Side-chain choices in a minibinder against a TetR regulator

How does a small protein cover a patch of methionines and other greasy side chains while accommodating the charged and polar groups around it? That is the problem posed by our target, a Streptomyces transcriptional regulator containing a TetR C-terminal domain. Every structure and outcome here comes from a predictive model rather than a measurement, and real binding may differ.

Here is the target: MVHDSASQVADAFIATVQEQVTGADPQADLLALGHAFVGQRTQFPEHFAMMQQIMAEVQHFPASVIDTWQQAGPLRVQHEVARRLEQLTEAGLLHIEDPALGTLHFIALVSSEISVRPYGSPPLSPARMRDCVTRAVDTFLHGYGTARGTK

And here is our starting binder, 69 residues long: PSREEQIAEARAFEERQFQRYLREKAELARALPRAGGAGRERVLKLQREAARRFSIIASMVKRALERLQ

Folding the sequences together gives this model.
Amino acid sequence: MVHDSASQVADAFIATVQEQVTGADPQADLLALGHAFVGQRTQFPEHFAMMQQIMAEVQHFPASVIDTWQQAGPLRVQHEVARRLEQLTEAGLLHIEDPALGTLHFIALVSSEISVRPYGSPPLSPARMRDCVTRAVDTFLHGYGTARGTK
Amino acid sequence: PSREEQIAEARAFEERQFQRYLREKAELARALPRAGGAGRERVLKLQREAARRFSIIASMVKRALERLQ
């Protein structure tokens, strides 16, 4: 069975994370996670453009159809982020009281200039996007890093 | 809604999306002979996008039906 594009996007994200995230270096791991997360749109531009069109009409979709789609793609990506944050927490490198919320905070921070840009803003350059991810990771570590994880 | 109602709703949704696709396909087919130069490429791109949109939606419905059955 050929995977649909949402599954292919999630598979690629998970494979990148598996190759690059060690569980031993929180700054390097969070940078890898952040770059992989925001880089999905560059890696799969036609997929994300089509998803934007479809999601504009999502309120008219049956709940069962939307739930199944989310489980095949976006929730898989979010769960992989959560799993890697938990791995760092178990290693004593992060401290996250609420794992679900900590995951959402990480995603919001790395996506901030994608998600909350002023209306009509031009696309971010690759260099600006890398800088935004770097700053987001630094912010996340100030909130969630332990003394050991931030040294 | 019951399982049977969810199945019927998903199938009806797919049928509506298929009919939308057929209308878009027919409109674009009529536009193609009149388009020239850059306009022709735009119509061809819109044809590919219409087919891709329905293919994605059909796949979403197929997955939903597999889970409901």
């Amino acid at each position: 069975m050929v995977h649909d594009s949402a599954s292919q996007v999630a598979d690629a994200f998970i494979a990148t994370v598996q190759e690059q995230v060690t569980g031993a270096d929180p700054q390097a791991d969070l940078l890898a996670l952040g770059h992989a997360f925001v880089g999905q749109r560059t890696q799969f531009p036609e997929h994300f453009a089509m998803m934007q069109q479809i999601m504009a009409e999502v309120q008219h979709f049956p709940a069962s159809v939307i739930d199944t789609w989310q489980q095949a793609g976006p929730l898989r990506v979010q769960h992989e982020v959560a799993r890697r944050l938990e791995q760092l927490t178990e290693a004593g490198l992060l401290h996250i009281e609420d794992p679900a919320l900590g995951t959402l905070h990480f995603i919001a921070l790395v996506s901030s200039e994608i998600s909350v840009r002023p209306y009509g803003s031009p696309p971010l350059s690759p260099a600006r996007m890398r800088d935004c991810v770097t700053r987001a990771v630094d912010t996340f570590l100030h909130g969630y890093g332990t003394a050991r994880g931030t040294k | 809604p019951s399982r049977e109602e969810q199945i019927a709703e998903a199938r009806a949704f797919e049928e509506r999306q298929f009919q939308r696709y057929l209308r878009e396909k027919a409109e674009l087919a009529r536009a193609l002979p009149r388009a020239g130069g850059a306009g022709r490429e735009r119509v061809l791109k819109l044809q590919r996008e219409a087919a891709r949109r329905f293919s994605i939606i059909a796949s979403m419905v197929k997955r939903a039906l597999e889970r409901l059955q």

The binder lays its second helix along the site, with some support from its first. Mutations are always in the binder, and each design builds on the best design so far.

1. We begin with E9N and R52A. Glu9 rests against the target's Pro62, while Arg52 grazes the target's Ser5 and Met50. By the model's reckoning, this variant binds about as well as the starting design, which we keep. Asn9 only brushes Pro62, and Ala52 stays marginally in touch with Met50, suggesting that neither original side chain contributes much.

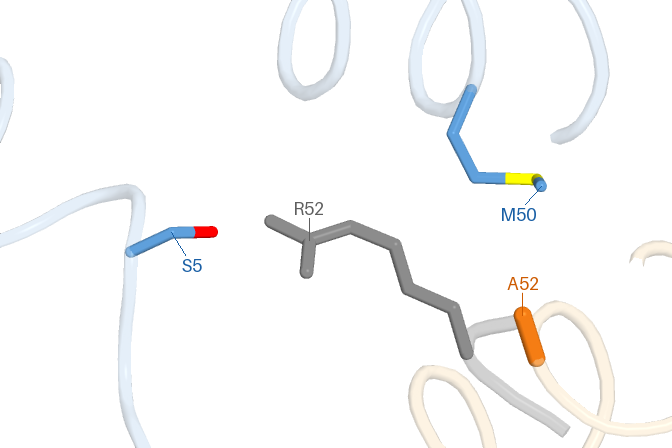
R52A near target Ser5 and Met50, with the old side chain in gray, the new one in orange and target residues in blue. The close-ups each come from a single predicted structure, whose polar contacts are dashed; the text follows the consensus of the predictions, so the two can differ.

2. Next come F13I and R67K. Phe13 lies against the target's Phe61, Pro62 and Val65, and Arg67 hydrogen-bonds to target Gln71. With these mutations in place, the target is predicted to be engaged worse than by the starting design. Lys67 keeps the hydrogen bond and adds contact with target Thr68, but Ile13 misses Val65. That lost packing may matter, though we can't separate the two mutations.

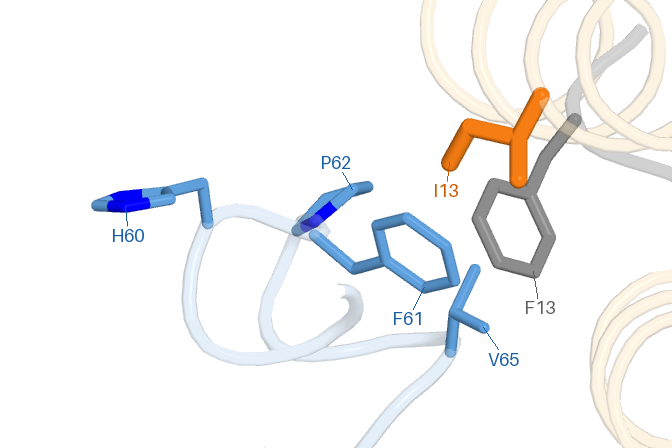
F13I beside target His60, Phe61, Pro62 and Val65.

3. I56A trims a second-helix side chain that presses on the target's Met50, Met51 and Ile54. We'd expect binding to be stronger than the starting design's, so Ala56 is carried forward. Alanine only skims Met50 and Ile54, but binder Val61 now meets target Val65, and binder Arg67 hydrogen-bonds to target Thr68. Perhaps isoleucine, branched close to the backbone, keeps the helix from settling.

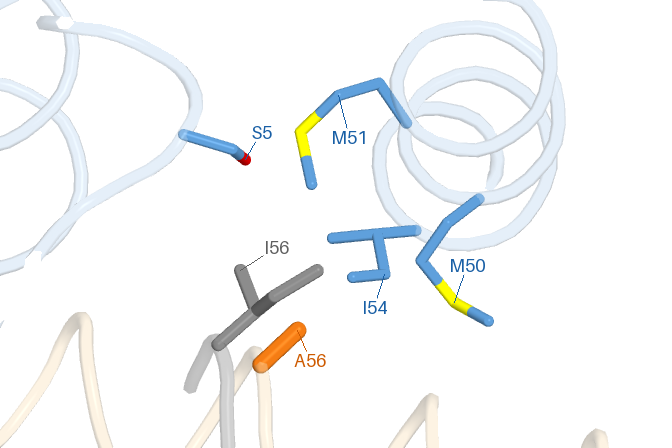
I56A among target Ser5, Met50, Met51 and Ile54.

4. Now take R52L and A56M, at two positions in only light contact around target Met50. For binding, the pair is predicted to be beneficial, and we keep both. Leu52 leans on Met50, while Met56 reaches the target's His47, Met50 and Met51. Flexible methionine may fill this space more comfortably than isoleucine, although the gain could come from either mutation.

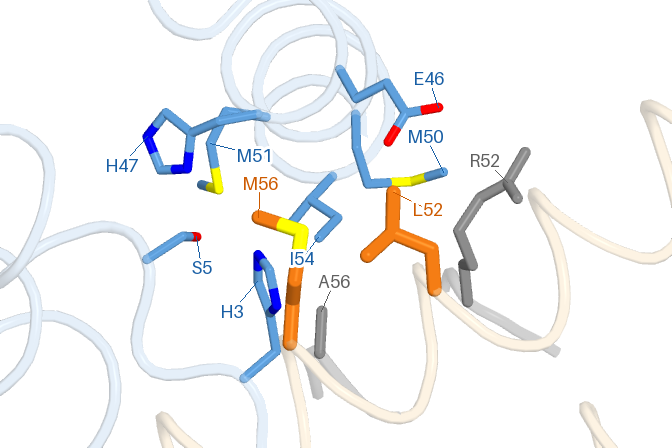
A56M and R52L, with target residues including His47, Met50, Met51 and Ile54.

5. A31E and P33A alter first-helix residues that have no lasting contact with the target. The variant shows essentially unchanged binding in the model, and we leave it aside. Small contact shifts appear elsewhere, but neither new residue engages the target, which probably explains the indifference.

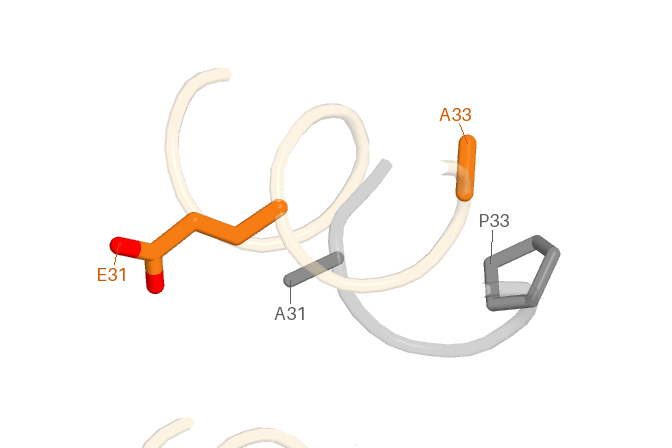
A31E and P33A, with no target residue near enough to be drawn.

6. F13I returns, now with R67T. At this point Phe13 touches the target's Phe61 and Pro62, and Arg67 just brushes the target's Thr68 and Gln71. Compared with the best design so far, this binder shows no real change in predicted affinity, so neither mutation is kept. Ile13 holds the same partners, and Thr67 sits against Thr68. Unlike in design 2, Phe13 has no contact with target Val65 to lose, which may explain the difference, though the accompanying mutation differs too.

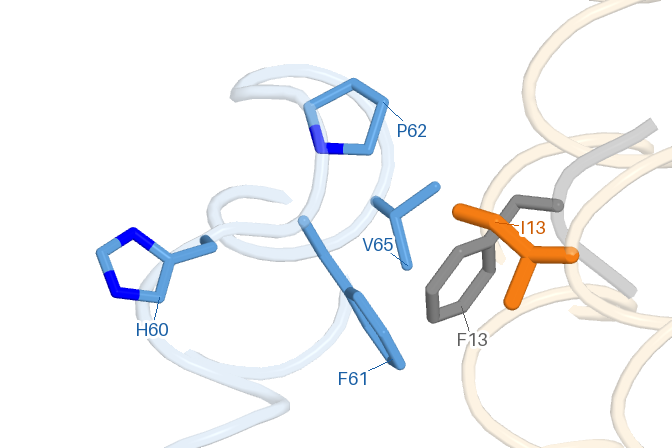
F13I with target His60, Phe61, Pro62 and Val65.

7. Consider S59F and K62M, both in the second helix. Ser59 hydrogen-bonds to the backbone of target His3, while Lys62 has no regular partner on the target. By the model's reckoning, this is a far weaker binder than the best design so far. Phe59 lies against target Asp4, Met62 stays unengaged, and binder Arg63 loses its contacts with the target's Asp4 and Ala72. Trading a hydrogen-bonding hydroxyl for a bulky ring beside a carboxylate is a plausible cost, but it isn't tested alone.

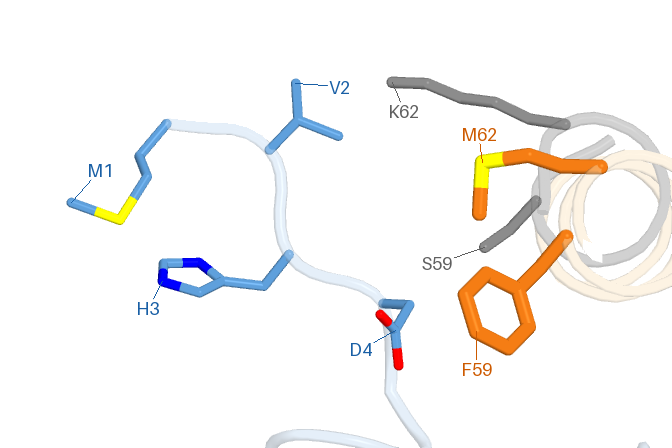
S59F and K62M, with target Met1, Val2, His3 and Asp4.

8. L52F and M60G change Leu52, which touches target Met50, and Met60, which nestles among the target's Phe61, Val65 and Trp69. With both in place, the modelled target is engaged worse than by the best design so far. Phe52 spreads onto the target's Ser5, Glu46 and His47, while Gly60 offers just a backbone hydrogen bond to target Thr68. Glycine removes hydrophobic packing and tends to loosen helices, which may outweigh anything the ring adds.

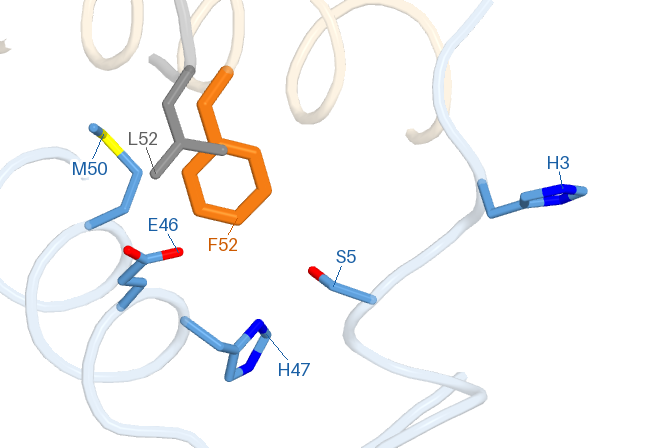
L52F near target Ser5, Glu46, His47 and Met50.

9. S55N changes a second-helix serine that only grazes target His3. We'd expect binding on par with the best design so far, which stays as it is. Asn55 finds no stable partner, so this looks like a swap of small polar groups at the rim.

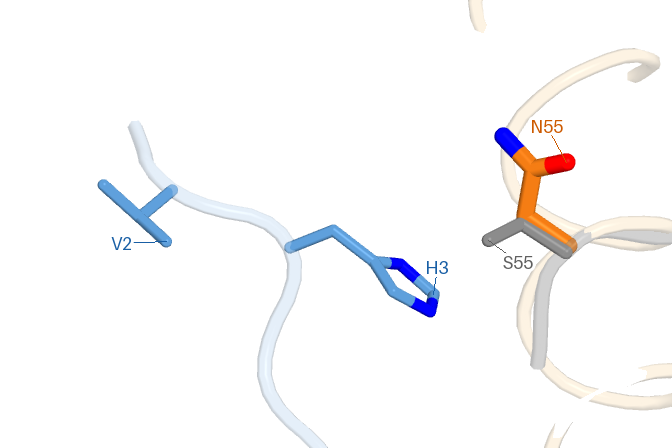
S55N beside target Val2 and His3.

10. Now we have V61F and R63V. Val61 contacts target Val65, while Arg63 forms a salt bridge with target Asp4 and lies along the target's Thr68 and Ala72. The pair is computed to be severely detrimental to binding. The binder's new Phe61 makes no steady contact, and Val63 hardly reaches the arginine's partners. The ring may not fit where valine does, but either mutation could be responsible.

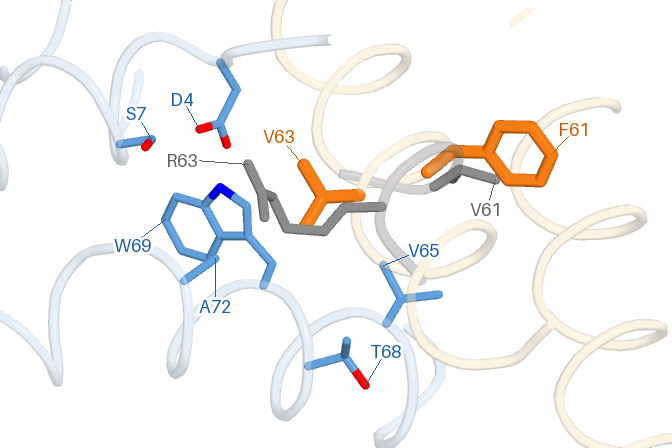
R63V and V61F, with target residues including Asp4, Val65, Thr68 and Ala72.

11. S55R and A64R replace Ser55, at the edge near target His3, and Ala64, which sits on target Val65. The variant shows poorer predicted binding than the best design so far. Arg55 finds no partner, Arg64 touches the target's Ser64 and Val65, and binder Val61 loses its hold on Val65. A long, charged side chain may be awkward where the helices approach closely.

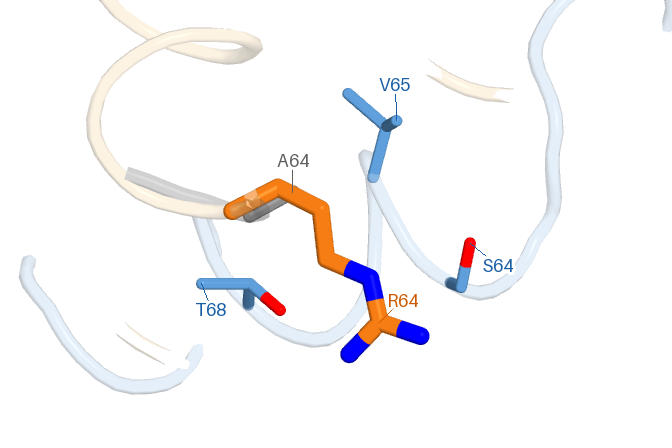
A64R against target Ser64, Val65 and Thr68.

12. E9R and I57F alter Glu9, on target Pro62, and Ile57, on target Phe61. Compared with the best design so far, this binder shows a large loss of predicted affinity. Both new residues keep those contacts, and Phe57 adds target Ile54. However, binder Arg53 parts from the target's Ile54 and Glu57, and binder Met60 from target Phe61. The ring may displace its neighbours, although the charge reversal could also contribute.

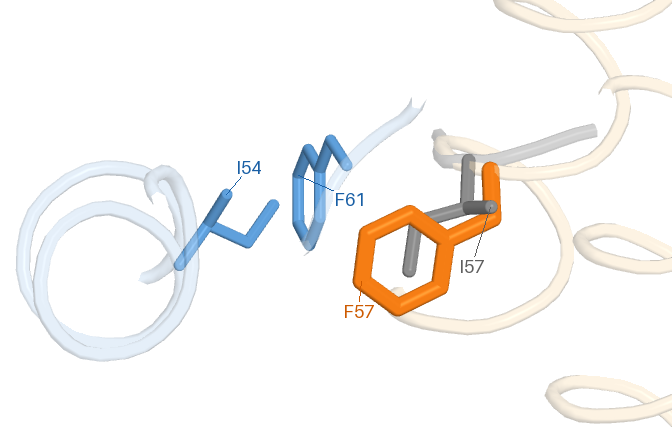
I57F beside target Ile54 and Phe61.

13. R20N and R63N replace an arginine in each helix. Arg20 pairs with target Glu57, while Arg63 pairs with target Asp4 and touches the target's Thr68 and Ala72. By the model's reckoning, this is a stronger binder than the best design so far, and both mutations go forward. Asn20 leaves the interface and Asn63 merely brushes Thr68. Meanwhile, binder Phe13 gains target Val58, binder Arg53 hydrogen-bonds to target Gln53, and binder Ile57 shifts from target Phe61 to Ile54. Exposed salt bridges often yield little net energy, but the contacts don't clearly explain this gain.

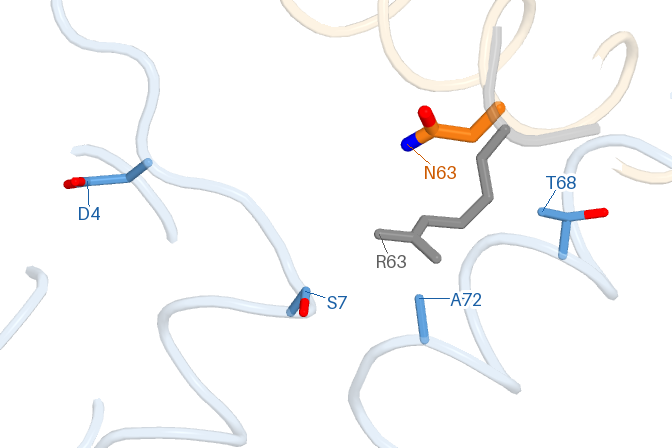
R63N with target Asp4, Ser7, Thr68 and Ala72.

14. E49Q changes a second-helix glutamate that rests on target Met50 and hydrogen-bonds to target Gln53. With it in place, the target is predicted to be engaged far worse than by the best design so far. Gln49 keeps Met50 but loses the hydrogen bond, and binder Arg53 lets go of the target's Gln53 and Ile54. The negative charge may help position that arginine, one helical turn away.

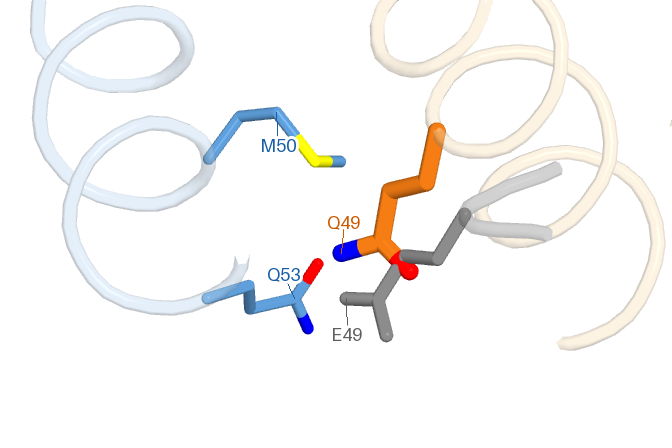
E49Q beside target Met50 and Gln53.

15. R53Y replaces an arginine that lies across the target's Met50 and Ile54, hydrogen-bonds to its Gln53 and forms a salt bridge with its Glu57. We'd expect binding to be much weaker than for the best design so far. Tyr53 keeps the packing and hydrogen-bonds to Glu57, but the salt bridge and the Gln53 hydrogen bond go, along with some packing elsewhere. Tyrosine apparently can't match arginine's combination of flexibility and charge.

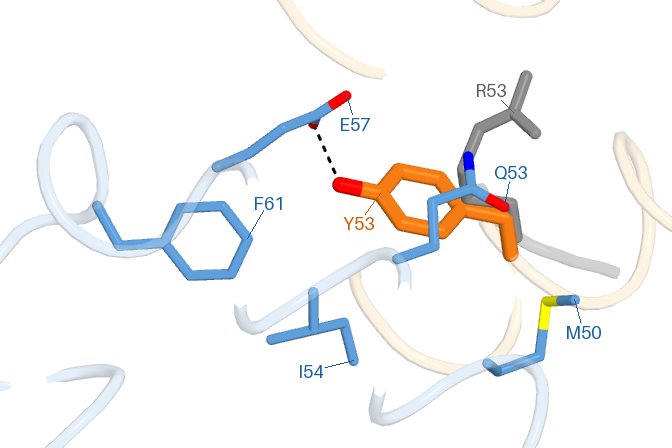
R53Y among target Met50, Gln53, Ile54, Glu57 and Phe61.

16. M60R changes the methionine lying among the target's Met51, Phe61, Val65 and Trp69. For binding, it is predicted to be strongly detrimental. Arg60 forms a salt bridge with target Asp4 and touches the target's Thr68 and Trp69, but abandons the other hydrophobic partners. The new ion pair probably can't repay that loss.

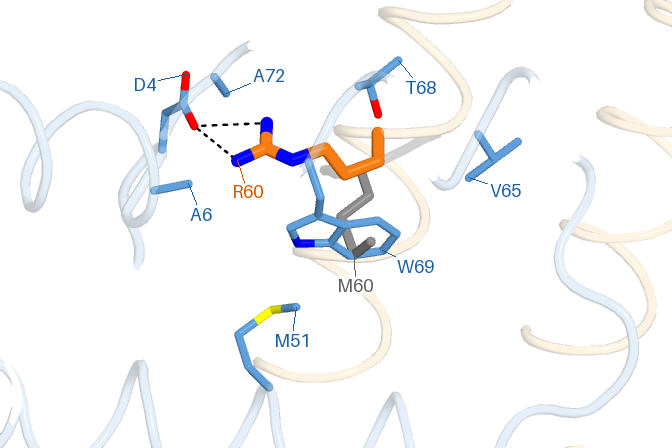
M60R with target residues including Asp4, Met51, Val65, Thr68 and Trp69.

The best design overall is design 13, which carries R20N, R52L, I56M and R63N and is predicted to bind far better than the start.

Its sequence is: PSREEQIAEARAFEERQFQNYLREKAELARALPRAGGAGRERVLKLQREAALRFSMIASMVKNALERLQ

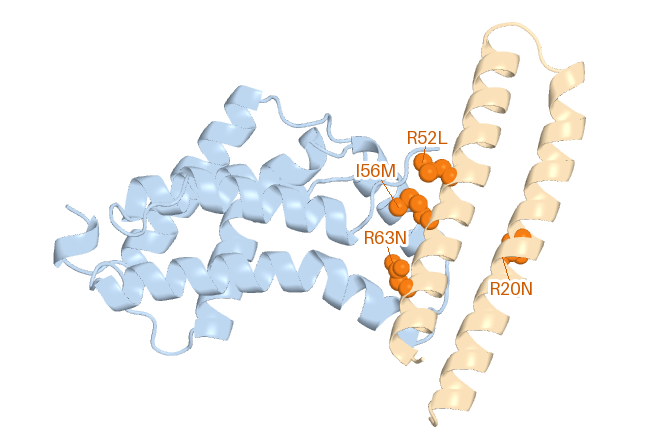
The whole final complex, with the target pale blue, the binder pale orange and the side chains changed by R20N, R52L, I56M and R63N as orange spheres.

So what does this target want? The predictions favor a hydrophobic stripe along the binder's second helix, with methionine at 60 against the target's Met51, Phe61, Val65 and Trp69. They favor leucine at 52 together with methionine at 56 around target Met50. Binder Ile57, Val61 and Ala64 complete the stripe, supported by Phe13 from the first helix.

Beside that stripe, they favor glutamate at 49 and arginine at 53, facing the target's Gln53 and Glu57, while the salt bridges from binder positions 20 and 63 appear dispensable. They argue against isoleucine at 56, arginine at 60, and the uncharged replacements tried at 49 and 53. Less certainly, because those mutations come in pairs, they also argue against glycine at 60 and bulky side chains at 57, 59, 61 and 64.